# Designing a minibinder against a STAS domain

The target is a STAS domain from Akkermansiaceae, possibly part of a larger protein. Its binding site is mostly helical, with a few loop residues, and mixes nonpolar and charged side chains.

Target sequence: MVNTDSSITYHVFDRFLWVRCANRGSFVNSSILKSIADQYVDDGGRCVVVDLEICAGVDSTFMGTMAGIARRLMPLGGSLQVATPSERSRAALESLGLDALMEIDPPTAPWRGHLDELRAELHSSDIPMDMPDLDRTKHVLDAHNTLSDISPENAEQFKYVRESLEEEIKRKS

Starting binder, 82 residues: NKTSSRFRQILRDGRAALVFLKAERAKDPAEKKLLKELSKELQDLPDDSSAETIVSLARKYFSKFPKSTKGLTKLFDSFIDD

Modelled complex:
């Protein structure tokens, strides 16, 4: 079997939600991450771990989605942690200032001694990647608005993307 | 330096998302297919790809549908102006 497509697997453990992204975290699958995390938080969950061990790269929509989840958790007393990111993925997160919103690969995390056991419990998401065109546009815009709110530097860098998406939403409505 | 290598990669990924969204609303099946292919090729480019490489790739696809992709062409051309 040749499976080169990006995938999201997950499991809700007693103390945290574990979500693993294989291959790429991008605008294609970030809505799946959001849906899983939002349901978990709706159900009273407060700790989300995003596992990037086998993720070759993350784009701005995926990172903005992670930021949105982290910001949702903050007033609830919860947190988002990133497990085992590559140096490339860690650099991308830090370049956007996300280390202020989340714990990137914390050395004292309770899950560190249990990675093989945790990863053996993960199952594929049933959530389809397809979204209506308007809903995907809003999803991508929301992620970039979240990133833009982090710093003036981010706001400037994502100006073109936000403006293009805002125009697209207005034309469809 | 607002256009460092890392920000250029992140901005390329944002543009790939915009191309994909344009493809989803395209009425012409040939246009829809080609724009989805472009979005995937943009996501697969090496991290150190130059702005010229990115824009040249995109213009190859946009030239096949010049009226409907005029906005995207302008957006990608702004990559070089930095």
């Amino acid at each position: 079997m040749v499976n080169t497509d990006s995938s999201i697997t997950y499991h809700v453990f007693d103390r945290f939600l574990w979500v693993r992204c294989a291959n790429r975290g991008s605008f294609v699958n970030s809505s799946i991450l959001k849906s899983i995390a939002d349901q978990y938080v709706d159900d009273g969950g407060r700790c989300v771990v995003v596992d990037l061990e086998i993720c070759a790269g993350v784009d701005s929509t995926f990172m903005g989605t992670m930021a949105g989840i982290a910001r949702r958790l903050m007033p609830l007393g919860g947190s988002l942690q990133v497990a085992t990111p590559s140096e490339r993925s860690r650099a991308a997160l830090e370049s956007l200032g996300l280390d202020a919103l989340m714990e990137i690969d914390p050395p004292t995390a309770p899950w560190r001694g249990h990675l093989d056991e945790l990863r053996a419990e993960l199952h594929s998401s049933d959530i389809p990647m397809d979204m209506p065109d308007l809903d995907r546009t809003k999803h991508v815009l929301d992620a970039h608005n979240t990133l833009s709110d982090i710093s003036p530097e981010n706001a400037e860098q994502f100006k073109y993307v936000r403006e293009s998406l805002e125009e697209e939403i207005k034309r469809k409505s | 330096n607002k256009t460092s290598s890392r920000f250029r990669q992140i901005l390329r990924d944002g543009r790939a998302a915009l191309v994909f969204l344009k493809a989803e609303r395209a009425k012409d099946p040939a246009e829809k297919k080609l724009l989805k292919e472009l979005s995937k090729e943009l996501q697969d480019l090496p991290d150190d790809s130059s702005a010229e490489t990115i824009v040249s790739l995109a213009r190859k696809y946009f030239s096949k549908f010049p009226k409907s992709t005029k906005g995207l062409t302008k957006l990608f051309d702004s990559f070089i102006d930095d």

All structures and outcomes here are computed, and none has been checked by experiment. Each variant is compared with the parent sequence, meaning the best design up to that point.

## 1. Ala17Phe

What happens when a small side chain becomes aromatic? Ala17, in the binder's first helix, rests against the target's Phe27.

Result: The replacement is computed to be unfavorable and is dropped. The complex cannot be modelled with confidence, so new contacts are unknown. There may be too little room for a ring.

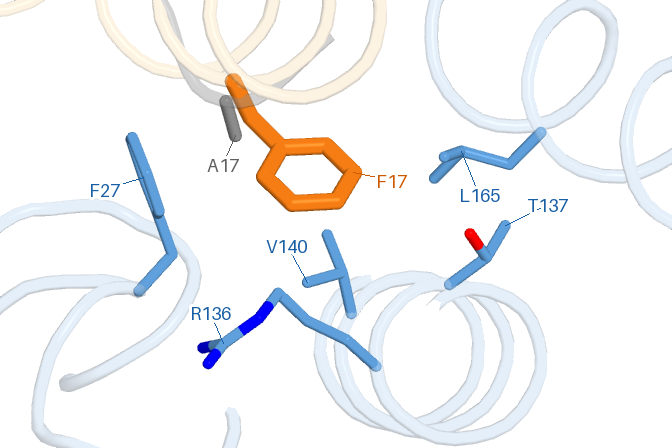
Ala17Phe near target Phe27, Arg136 and Val140, with the old side chain gray, the new one orange and target residues blue. The close-ups each come from a single predicted structure, whose polar contacts are dashed; some don't hold up in repeat predictions, and the text doesn't count them.

## 2. Phe7Met

How does a flexible chain compare with a ring? Phe7, in the first helix, lies against target Gln157.

Result: Predicted affinity is much higher, and this variant becomes the parent sequence. Met7 keeps Gln157 and also reaches target Leu96. Its flexibility probably lets it settle onto nonpolar surface that the rigid ring misses.

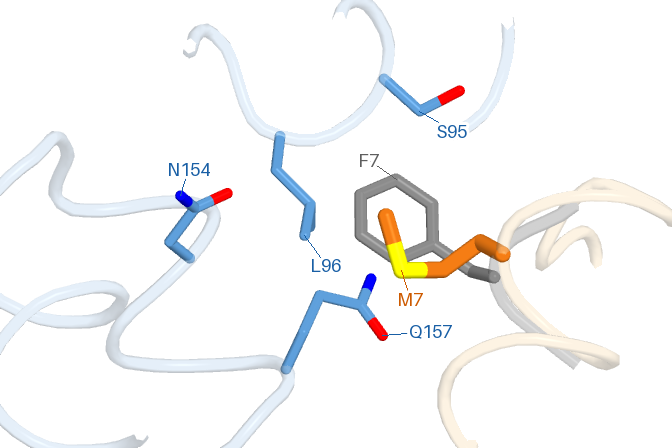
Phe7Met with target Ser95, Leu96, Asn154 and Gln157.

## 3. Ile10Leu

Does the position of a branch matter? Ile10, in the first helix, nestles among target Met63, Ala92, Leu96 and Phe158.

Result: The variant comes out far behind in the prediction, so Ile10 stays. No reliable binding arrangement emerges. Since the two residues are isomers, this hydrophobic patch seems to select for shape.

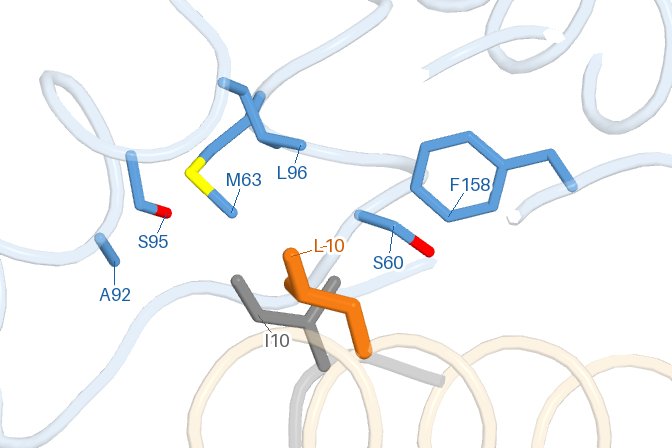
Ile10Leu with target Met63, Ala92, Leu96 and Phe158.

## 4. Asp13Lys

What does reversing a charge do here? Asp13, in the first helix, forms a salt bridge with target Arg24.

Result: The replacement is predicted to diminish binding sharply and is discarded. Lys13 touches target Asp59, but the bridge is gone. Elsewhere, binder Leu75 loses target Ser164 and binder Ser78 loses target Tyr160. Losing the bridge and placing a positive charge near Arg24 may unsettle the wider interface.

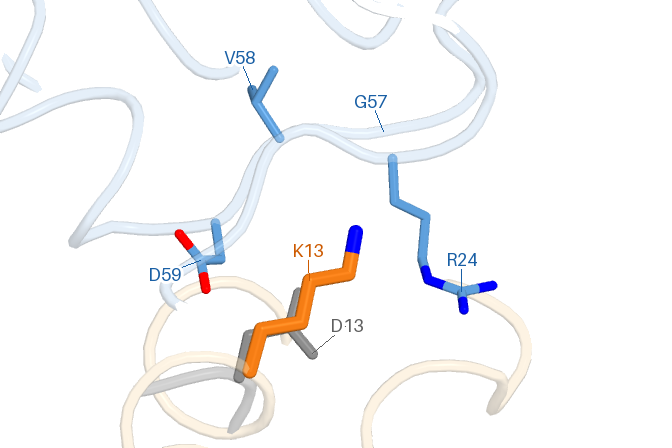
Asp13Lys with target Arg24, Gly57, Val58 and Asp59.

## 5. Leu18Ile

How does an isomer fare farther along the first helix? Leu18 sits against target Val161 and Leu165.

Result: The change is computed to be favorable and joins the parent sequence. Ile18 has the same partners, while binder Asp13 gains contact with target Asp59. A closer fit is plausible, though the contacts do not establish why.

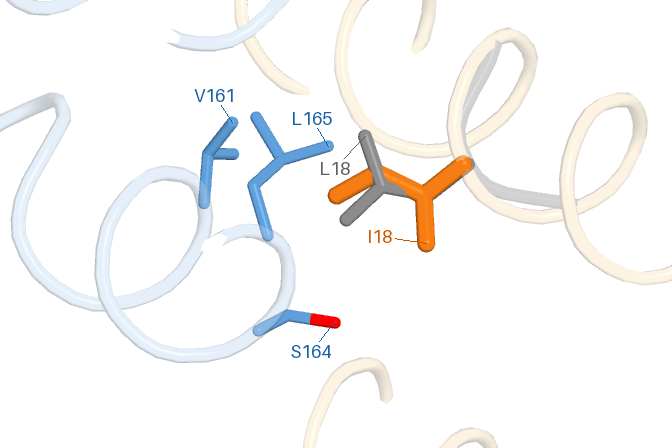
Leu18Ile with target Val161, Ser164 and Leu165.

## 6. Leu75Phe

What does extra bulk do in the fourth helix? Leu75 touches target Tyr160 and Ser164.

Result: Predicted affinity is much lower, and Leu75 is retained. Phe75 adds target Val161 to its partners, and binder Glu24 gains a salt bridge with target Arg136. These gains do not explain the decline; the ring may crowd the neighboring helices.

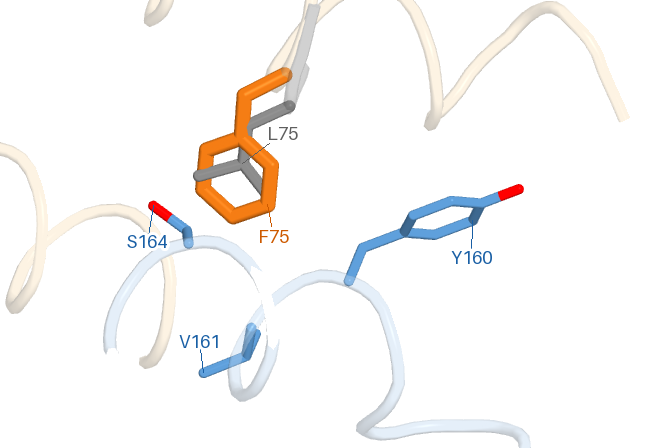
Leu75Phe with target Tyr160, Val161 and Ser164.

## 7. Arg6Ile

What follows from trading a charge for a nonpolar group? Arg6, in the first helix, contacts target Ala92 and lies near the similarly charged target Arg88.

Result: This variant comes out behind in the prediction and is set aside. Ile6 touches target Ala91 and Ala92 and removes the like-charge pairing, so the contacts leave the loss unexplained. Arginine may better suit the helix or its solvent exposure.

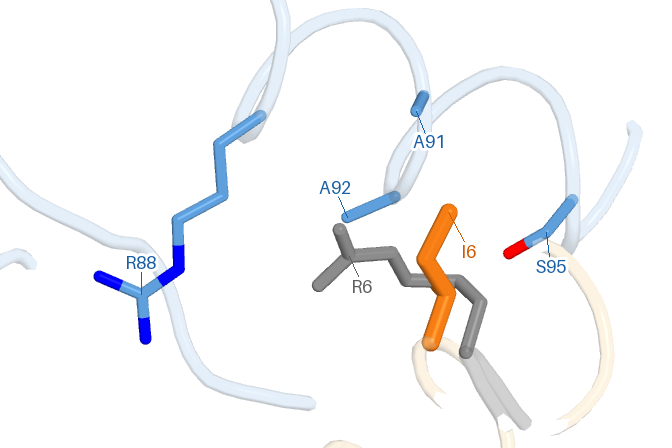
Arg6Ile with target Arg88, Ala91, Ala92 and Ser95.

## 8. Lys22Val

What happens to a position between opposite charges when it turns neutral? Lys22, in the first helix, forms a salt bridge with target Glu168 but also lies near target Arg171.

Result: The replacement is predicted to boost binding and enters the parent sequence. Val22 still touches Glu168. Binder Ile18 now reaches target Ser164, binder Leu21 gains a backbone hydrogen bond with target Lys172, and binder Arg25 loses its like-charge pairing with that lysine. Reduced repulsion and closer packing probably outweigh the lost bridge.

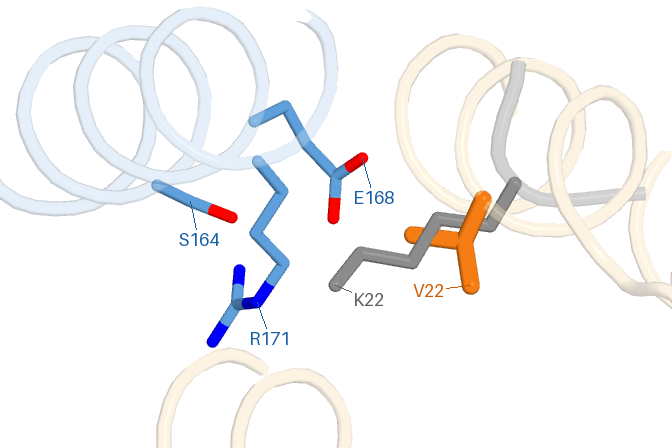
Lys22Val with target Ser164, Glu168 and Arg171.

## 9. Ser78Thr

Does an added methyl group register? Ser78, in the fourth helix, leans on target Tyr160.

Result: Predicted affinity is essentially unchanged, so Ser78 stays. Thr78 meets the same tyrosine, and its methyl apparently adds little.

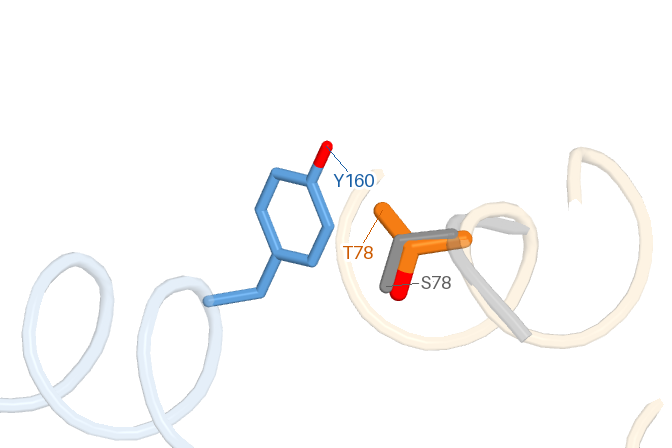
Ser78Thr with target Tyr160.

## 10. Gln43Met

How does a less polar chain behave in the second helix? Gln43 only grazes target Arg24 and Phe27.

Result: The variant comes out level in the prediction and is not adopted. Met43 lies against Arg24, a contact perhaps too peripheral to matter.

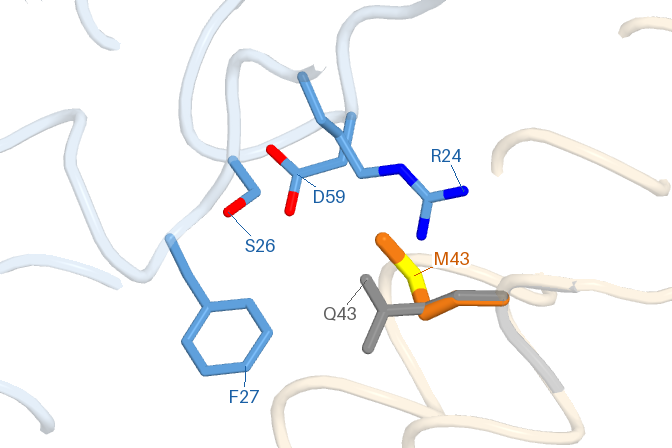
Gln43Met with target Arg24, Ser26, Phe27 and Asp59.

## 11. Thr3Lys

What does a positive charge do near the binder's N terminus? Thr3, in a loop, brushes target Gln157.

Result: The change is computed to be neutral, and the parent sequence stands. Lys3 makes equally faint contact, suggesting that it mostly faces solvent.

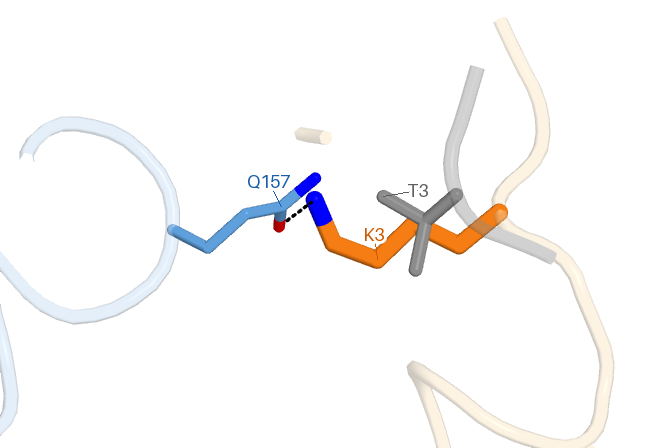
Thr3Lys with target Gln157.

## 12. Glu24Lys

What if a like-charge pair becomes an opposite one? Binder Glu24, in the first helix, sits against target Asp133.

Result: Predicted affinity is about the same, so Glu24 remains. Lys24 scarcely reaches Asp133 and forms no salt bridge. Water may screen the charges here.

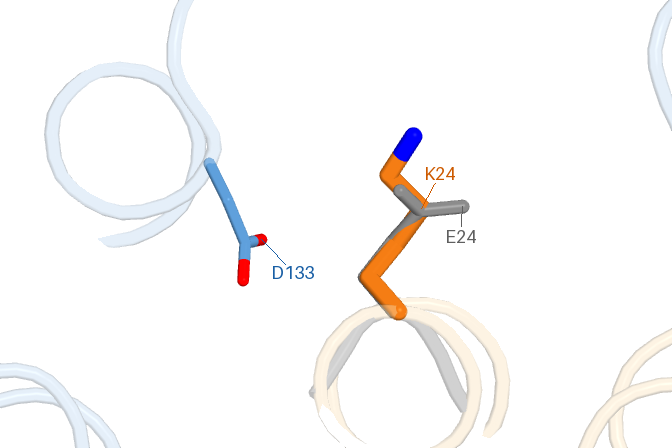
Glu24Lys with target Asp133.

## 13. Phe79Leu

Does a residue away from the target have an influence? Phe79, in the fourth helix, makes no lasting contact with it.

Result: The replacement is predicted to leave binding much as it is and is not kept. Leu79 also stays clear of the target, which probably explains the indifference.

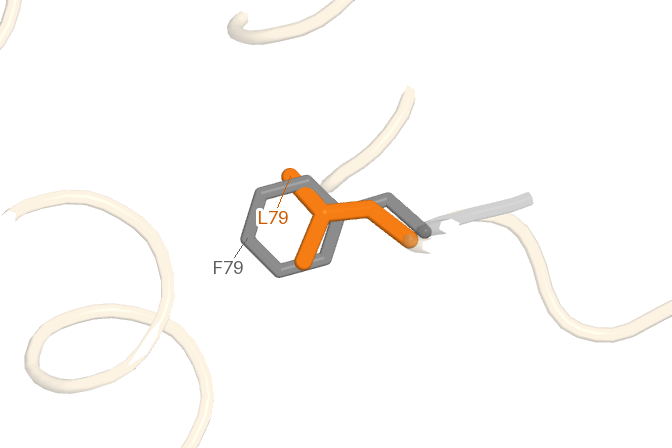
Phe79Leu, with no target residue close enough to draw.

## 14. Leu11Phe

How does a ring fare beside a target aromatic? Leu11, in the first helix, contacts target Gln157 and Phe158.

Result: The change is computed to be unfavorable, so Leu11 stays. Phe11 keeps both partners, but binder Met7 loses Gln157. The larger side chain may disturb its neighbor's packing.

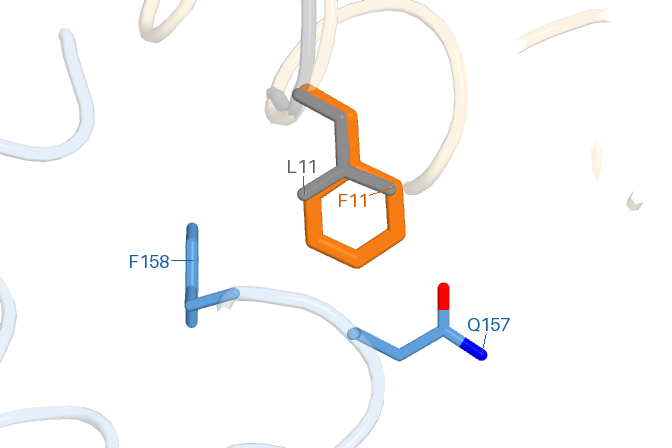
Leu11Phe with target Gln157 and Phe158.

## 15. Phe20Tyr

What does a hydroxyl on the ring do? Phe20, in the first helix, rests on target Phe27.

Result: The variant comes out even in the prediction, and Phe20 is retained. Tyr20 preserves the aromatic contact, and its hydroxyl appears to find no partner on the target.

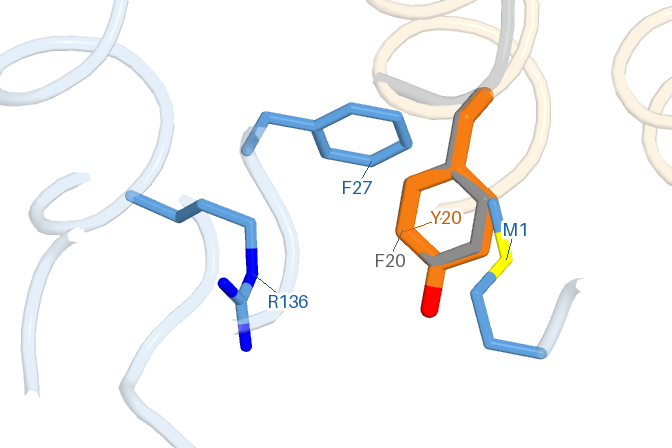
Phe20Tyr with target Met1, Phe27 and Arg136.

## What the target wants

The best design carries Phe7Met/Leu18Ile/Lys22Val. It comes out far ahead of the start in the prediction, with a confidently modelled interface.

Final sequence: NKTSSRMRQILRDGRAAIVFLVAERAKDPAEKKLLKELSKELQDLPDDSSAETIVSLARKYFSKFPKSTKGLTKLFDSFIDD

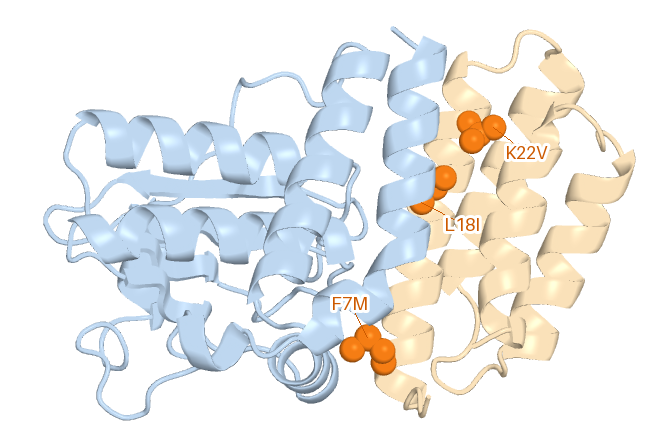
The final complex, target pale blue and binder pale orange, with side chains that differ from the start as orange spheres.

The binder's first helix carries most of the interface. Around target Met63, Leu96 and Phe158, the predictions favor closely fitted nonpolar side chains: flexible Met7, branched Ile10 and Leu11. They also favor Ile18 against target Val161 and Leu165, small Ala17 beside target Phe27, and neutral Val22 by target Glu168 and Arg171. Binder Leu75 suits target Tyr160 and Ser164.

Among charged binder residues, Asp13 is preferred to lysine and Arg6 to isoleucine. Binder Arg25 and Asp47 form modelled salt bridges with target Glu168 and Arg88, respectively, though neither position is varied. Binder positions 3, 20, 24, 43, 78 and 79 tolerate the replacements tried.

The predictions argue against phenylalanine at binder positions 7, 11, 17 and 75, leucine at 10, and a charge reversal at 13. They favor matching shape over adding bulk.